The target is a DUF4411 family protein from an unclassified Psychrobacter, possibly a single domain of it.

Target sequence: MRYVLDTNVFLEANKRYYGLDFCPVFWEWLRDHENKGNLYSIRSVYDELKDFGDELADWVKQYSYYFHSESDNACQENFKIIANLCQRKYNLGHKKNINFLGSADPWLIARAMTDGSTVVTEERYKLQGEKILIPNICHELGVDYINTFELLREFDDCFK

Starting minibinder sequence: QEKPDAKDMKKFIKEAAKKREKVKKDGDGSDDAIEKIDKKVKTALDLIINDASKEEIKEFLKKN

Computed backbone of the complex, before any changes:
Amino acid sequence: MRYVLDTNVFLEANKRYYGLDFCPVFWEWLRDHENKGNLYSIRSVYDELKDFGDELADWVKQYSYYFHSESDNACQENFKIIANLCQRKYNLGHKKNINFLGSADPWLIARAMTDGSTVVTEERYKLQGEKILIPNICHELGVDYINTFELLREFDDCFK
Amino acid sequence: QEKPDAKDMKKFIKEAAKKREKVKKDGDGSDDAIEKIDKKVKTALDLIINDASKEEIKEFLKKN
Repeated sequence: MRYVLDTNVFLEANKRYYGLDFCPVFWEWLRDHENKGNLYSIRSVYDELKDFGDELADWVKQYSYYFHSESDNACQENFKIIANLCQRKYNLGHKKNINFLGSADPWLIARAMTDGSTVVTEERYKLQGEKILIPNICHELGVDYINTFELLREFDDCFK
Repeated sequence: QEKPDAKDMKKFIKEAAKKREKVKKDGDGSDDAIEKIDKKVKTALDLIINDASKEEIKEFLKKN
């Protein structure tokens, strides 16, 4: 079973929960599970993280193999499905929806659709909303999603 | 037939989103400038969805 991590998983882990400066075991765990073929992320997430000039930026540059390509034909076809859904069901003039389309988020979902992976995100499903959110697109397209806490419980081998 | 590199269109949309935020921050933000950016993003998405050729993508990016 494979899990693909969004940008905010790394940001929130480093900023709040498992800082690189005090909790190296979490980041070693992320790498160990990538080596086992369980966890990964995508190039677009790398591109969002690499320029912050902080410890996380250094980590993603050092471990760039964590961030897989989304340039294969199948992933691009799934991106088109997501883009079409967004154009049909959302007001793209709404202030935050262009940001979604320009971010790693639609590519993350496309990668998950292509690979049969579960998306890992800190975003929450919203029943009625004008903003495009990862859980809401995942729900429309039948893509599974969990948060970082649920991910840690799934493997139950971090911090042991 | 070369398949368009989605990376260039992704970068275009990302830069358009940044520009949209800057226009809103610097001015009233809801007027003609915002609408032009949103139309460019919609055009970019239509090109992707309809499998536009590499030449069509290059022309769009050059113009916009």

All structures here are computed, and every statement about binding rests on a predicted interface rather than a measurement.

## Design 1

R20H + D38F + L45W underperforms the parent, the starting minibinder, in silico. In the parent, R20 hydrogen-bonds to the backbone of target G93, D38 grazes target G93 and I98, and L45 rests against target Q87 and L101. The variant has no reliable docked position. Three rings arriving together may crowd the interface, but their effects cannot be separated.

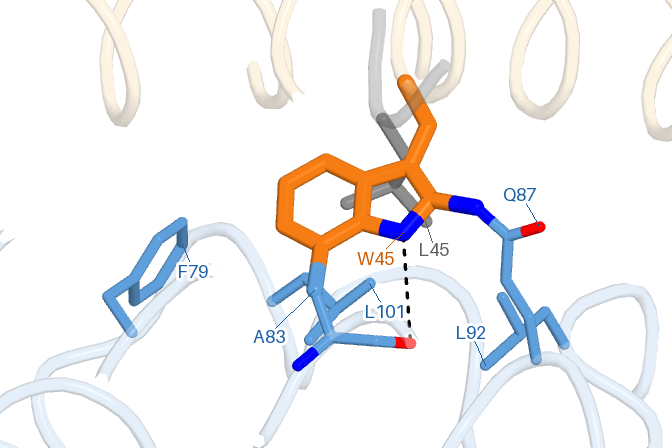
L45W near target Q87, L92 and L101, with the old side chain in gray, the new one in orange and target residues in blue. The close-ups each come from a single predicted structure, whose polar contacts are dashed; the text counts only contacts that most of the models share.

## Design 2

K10Y is predicted to be harmless, though no improvement, and is not kept. The binder's lysine, in helix 1, hydrogen-bonds to target S44, forms a salt bridge with target E70 and lies against target W107. Tyrosine gives up both polar interactions but meets target G102, S103 and W107, so broader packing plausibly offsets the loss.

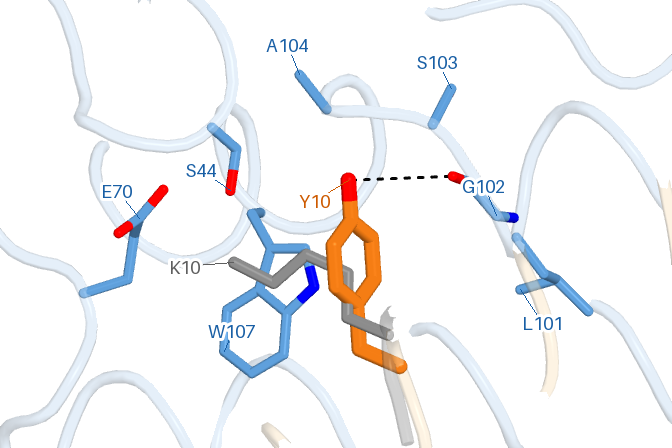
K10Y with target S44, E70, G102, S103 and W107.

## Design 3

I13K + E21R + D51E is predicted to bind more weakly, and no dependable complex emerges. The parent's I13 covers target L101 and G102, its E21 just reaches target N99, and its D51 pairs with target K80. Placing a charge on the nonpolar patch beneath I13 is a plausible cost, although untested on its own.

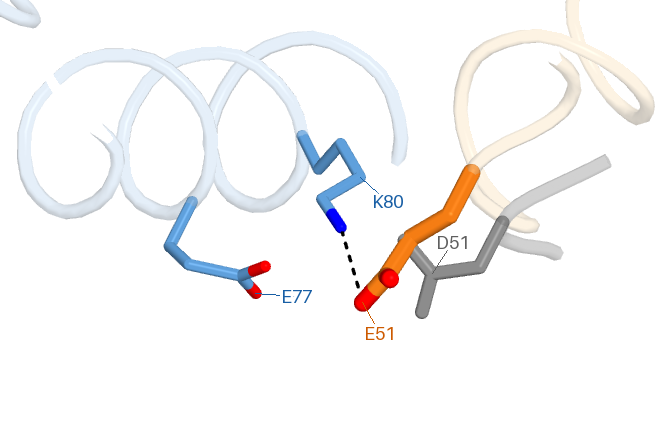
D51E beside target E77 and K80.

## Design 4

I13H + D38E + I49F is expected to hurt. Binder I13 and I49 supply aliphatic contacts from different helices, the latter against target A83 and N84, while D38 is marginal. Rigid rings may fit these surfaces less well than isoleucine, but the variant's placement is too uncertain to show this.

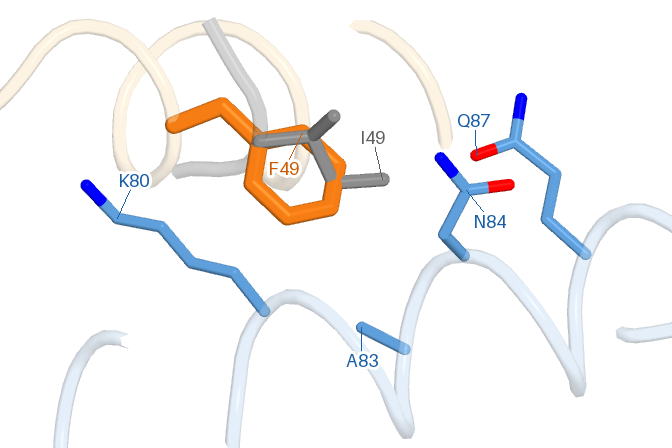
I49F with target K80, A83, N84 and Q87.

## Design 5

K3Y performs on a par with the parent in silico and is set aside. Binder K3, in the N-terminal loop, sits near the like charge of target K80. Tyrosine removes that potential repulsion and touches target Q76, but the salt bridge from binder K10 to target E70 disappears. The changes may simply cancel.

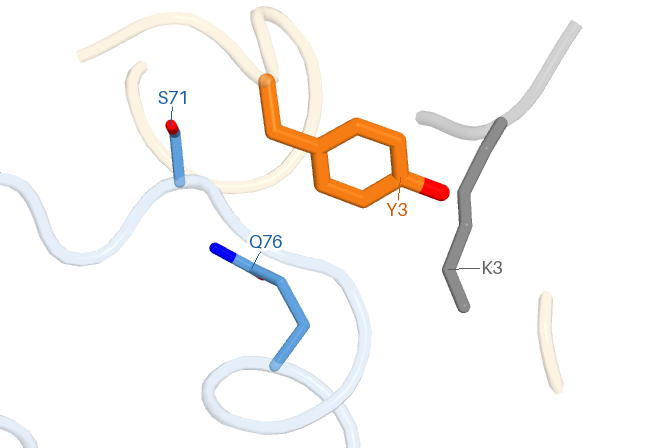
K3Y near target S71 and Q76, with the old binder overlaid on the new pose.

## Design 6

For I13V + K42E + I48Q, the predicted effect is negative. Valine shortens the side chain that covers target L101 and G102, glutamine makes the contact with target F79 polar, and glutamate reverses a charge at the fringe of target Q87. Reduced hydrophobic burial could explain why the binder no longer docks convincingly.

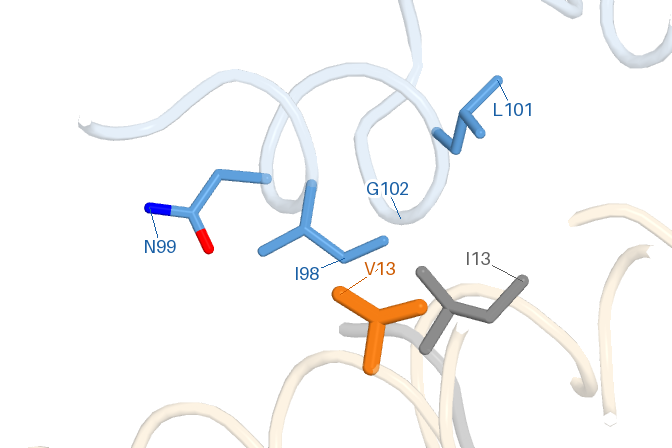
I13V with target I98, N99, L101 and G102.

## Design 7

R20K + L45F + I49L underperforms in silico, yielding no trustworthy binding mode. Each substitution preserves charge or hydrophobicity, yet alters the shape of a group that meets the target: R20 at target G93 and I98, L45 at target Q87 and L101, and I49 at target A83 and N84. Chemical similarity is apparently insufficient for at least one.

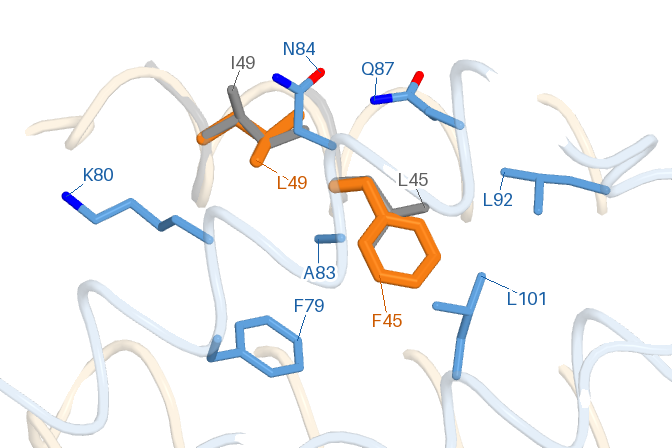
I49L and L45F near target A83, N84, Q87 and L101, superimposed on the parent's pose.

## Design 8

A6P + I13K + I49V is predicted to be harmful. Proline replaces an alanine that touches target Q76 early in helix 1, lysine again brings charge to target L101 and G102, and valine offers less surface to target A83 and N84. The complex is unresolved, and the loss cannot be assigned to any one substitution.

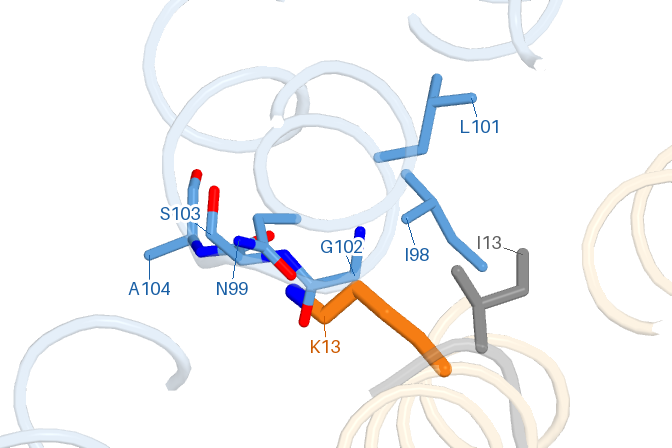
I13K near target L101 and G102, with the variant laid over the parent's pose.

## Design 9

D51Q alone is predicted to weaken binding, leaving the binder without a well-defined position. The aspartate, in a binder loop, forms a salt bridge with target K80 while lying close to the acidic target E77. Neutral glutamine would remove both attraction and repulsion, so the result suggests that the salt bridge matters more.

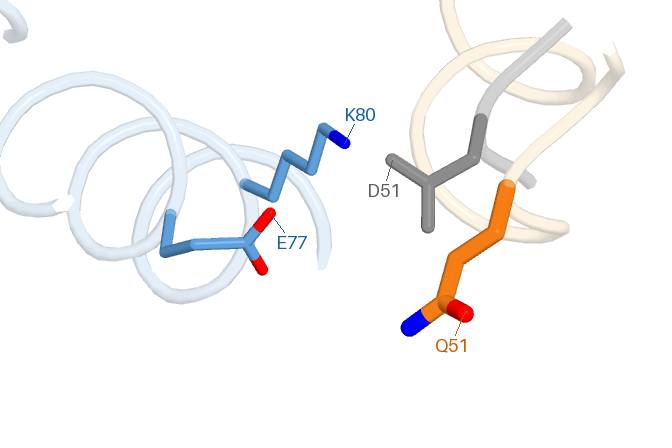
D51Q with target E77 and K80.

## Design 10

K3L + I37N + L45Q is expected to hurt, and its docking is uncertain. Leucine removes the like charge near target K80, while two nonpolar residues of helix 2 become amides: I37, which brushes target I98, and L45, which contacts target Q87 and L101. These changes could cost packing or destabilize the binder's own fold.

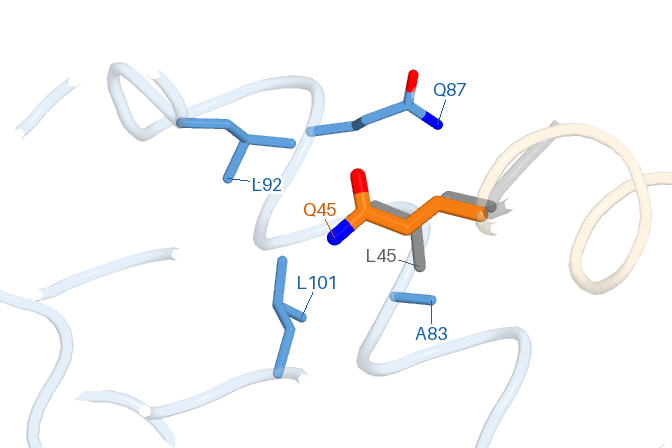
L45Q near target Q87 and L101, shown in the parent's pose.

## Design 11

The predicted effect of P4H + K10L + I48D is negative, with no credible complex. Binder P4 has no consistent target partner. Leucine cannot reproduce the bonds from K10 to target S44 and E70, though design 2 tolerates their loss. Aspartate puts a charge against the ring of target F79, a possible but unisolated liability.

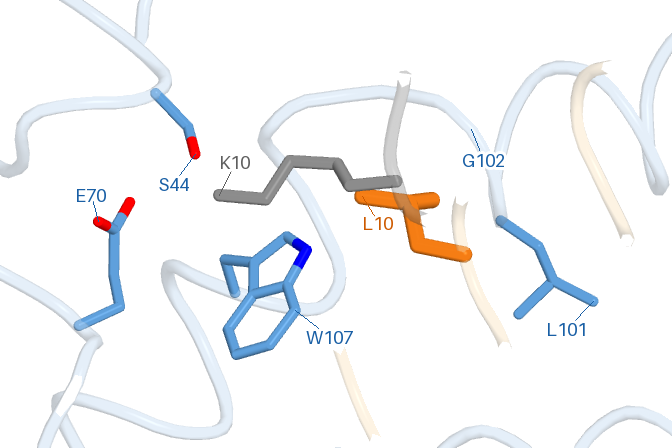
K10L with target S44, E70 and W107.

## Design 12

I49R is predicted to be harmful by itself. The parent's isoleucine, in helix 2, sits against target A83 and N84, whereas the arginine variant finds no settled arrangement. A long, charged side chain probably suits this small surface poorly, particularly with the positive target K80 nearby.

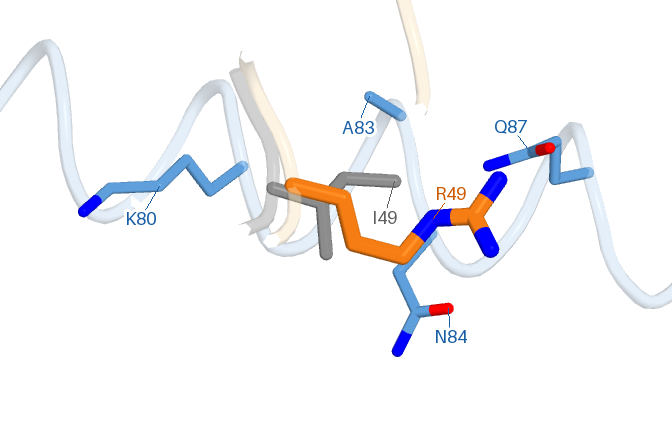
I49R near target K80, A83 and N84, superimposed on the parent's pose.

## Design 13

K10R + I13K + R20S underperforms the parent in silico and cannot be placed reliably. Arginine retains the charge that pairs with target E70, but serine probably cannot reach target G93 as R20 does. Like the earlier variants containing I13K, this one loses the aliphatic cover of target L101 and G102, although always alongside other changes.

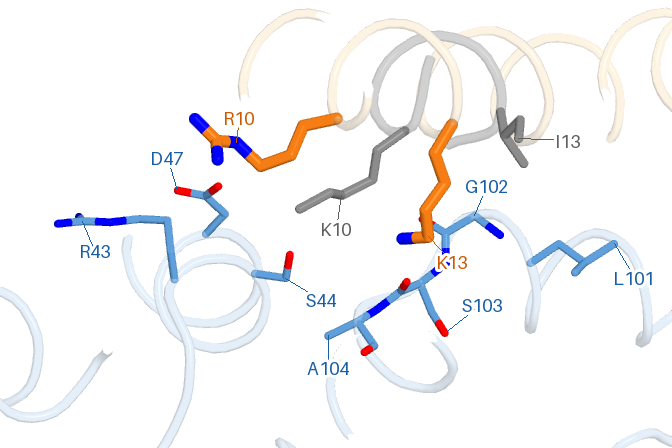
K10R and I13K near target S44, D47, L101 and G102, shown in the parent's pose.

## Design 14

L45H is predicted to bind more weakly, with the binding mode left unclear. This isolates the binder leucine that contacts target Q87 and L101. Histidine is flatter and more polar, and since variants carrying tryptophan, phenylalanine or glutamine also lose ground, the site may favor leucine's shape as well as its hydrophobicity.

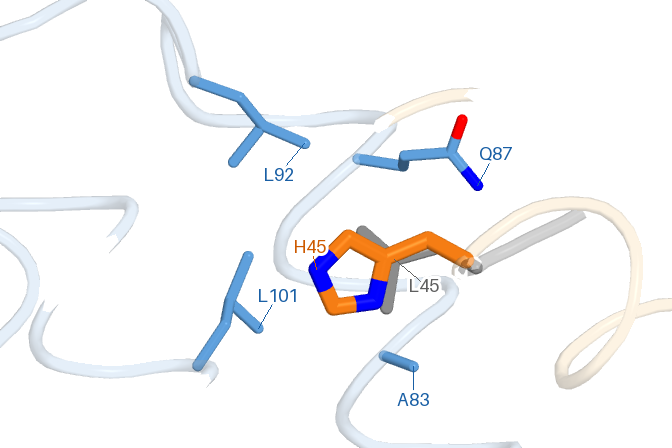
L45H near target Q87 and L101, overlaid on the parent's pose.

## Design 15

D46I + I48L + I49T is expected to hurt. Isoleucine cannot make the hydrogen bond from binder D46 to target Q87, leucine reshapes the contact with target F79, and threonine brings a hydroxyl to target A83 and N84. No firm pose is available to distinguish these costs.

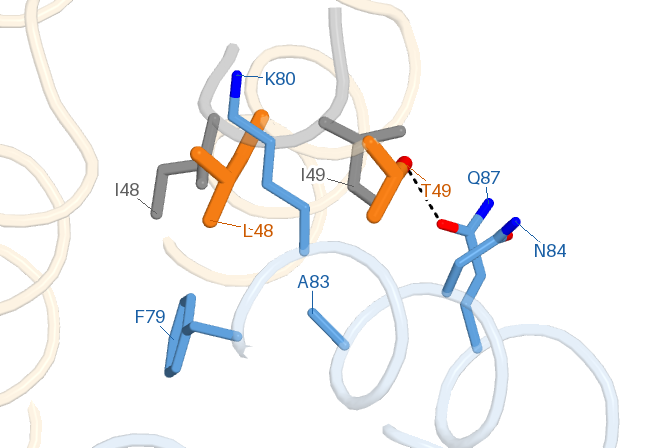
I49T and I48L with target F79, A83 and N84.

## Design 16

A6P + K10R + K42S outperforms the parent by a wide margin in silico and becomes the new parent. Where A6 touches target Q76, P6 meets target E70, S71 and W107. R10 keeps the hydrogen bond to target S44, switches its salt bridge from target E70 to D47, and lies along target G102, S103 and W107. S42 hydrogen-bonds to target Q87, which lysine only skims. Elsewhere, the backbone of binder P4 bonds to target Q76, and binder I13 gains a contact with target I98 as binder R20 loses one.

Proline is often tolerated at the start of a helix, and arginine combines a flat packing surface with several hydrogen-bond donors, but no substitution can be credited individually. A6P and K10R each occur earlier with I13K, which may mask their value in those designs.

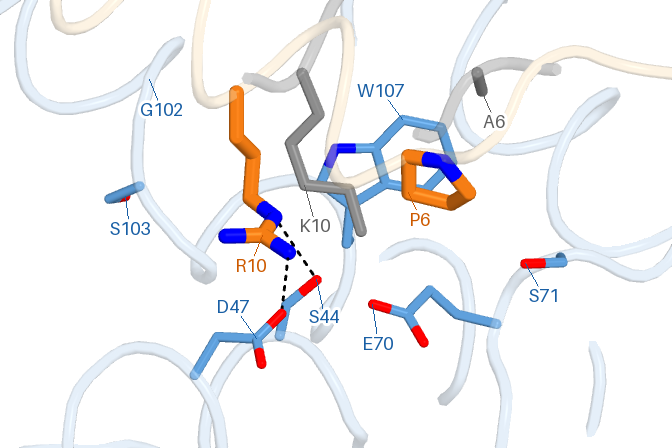
K10R and A6P with target S44, D47, E70, S71 and W107.

## Design 17

P6K + K14E + S42N is predicted to bind far more weakly than the new parent, and is discarded. It removes the proline next to target W107, reverses the charge of a residue touching target G102, and enlarges the serine bonded to target Q87. The modelled complex loses definition, consistent with at least one of these positions being important.

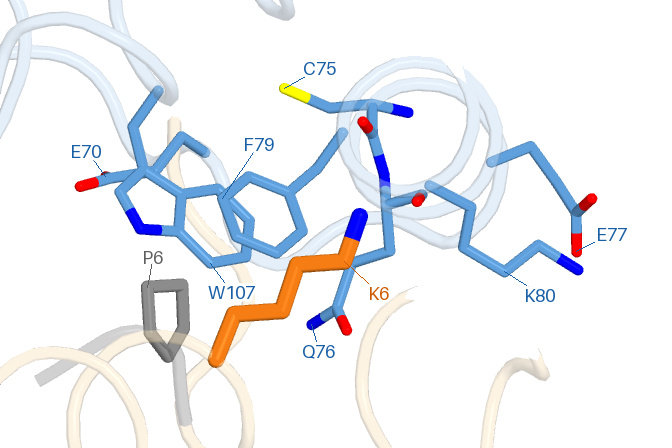
P6K near target E70, Q76 and W107, superimposed on the parent's pose.

## Design 18

D38A is predicted to be strongly helpful and is kept. The parent's aspartate, in helix 2, hardly reaches target G93, whereas alanine nestles against target L92. Binder M9 gains contacts with target F79 and W107, and binder K14 hydrogen-bonds to target N99. In exchange, binder K3 loses its contact with target Q76 and its salt bridge with target E77, and binder P4 loses its backbone bond. A small, uncharged, helix-favoring residue probably lets the binder settle against this target loop without burying a carboxylate.

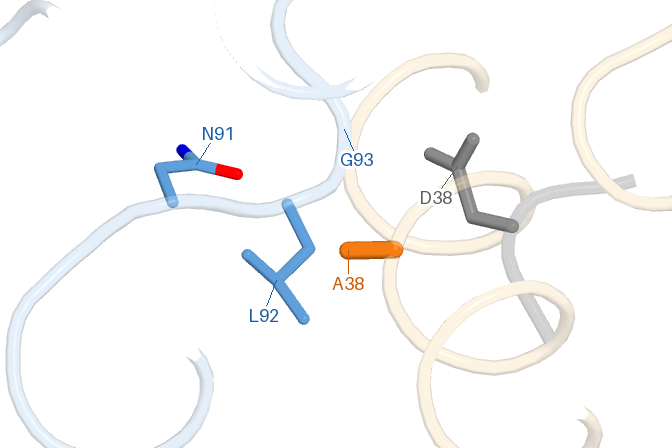
D38A with target N91, L92 and G93.

## The resulting binder

Design 18 is the best overall. It carries A6P + K10R + D38A + K42S and, with a confidently modelled interface, far outperforms the starting minibinder in silico.

Final sequence: QEKPDPKDMRKFIKEAAKKREKVKKDGDGSDDAIEKIAKKVSTALDLIINDASKEEIKEFLKKN

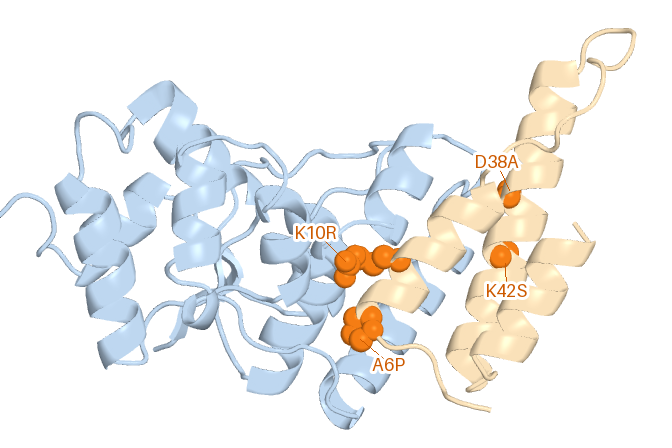
The final complex, with the target in pale blue, the binder in pale orange and side chains that differ from the start as orange spheres.

On helix 1, the predictions favor binder P6, M9 and R10 gathered around target W107, with the arginine also reaching target S44 and D47. Binder I13 provides nonpolar cover for target L101 and G102, and binder K14 donates a hydrogen bond to target N99.

On helix 2, they favor a small, uncharged residue at position 38, the clearest single gain, joining binder V41 against target L92. Target Q87 takes hydrogen bonds from binder S42 and D46 and nonpolar contact from binder L45. Binder I49 meets target K80 and A83, and just beyond the helix, binder D51 supplies a negative charge for target K80.

The predictions argue most directly against histidine at binder position 45, arginine at 49 and glutamine at 51, each unfavorable alone in the starting design. Replacing binder I13 or I48 also appears risky, though that evidence comes only from combined substitutions.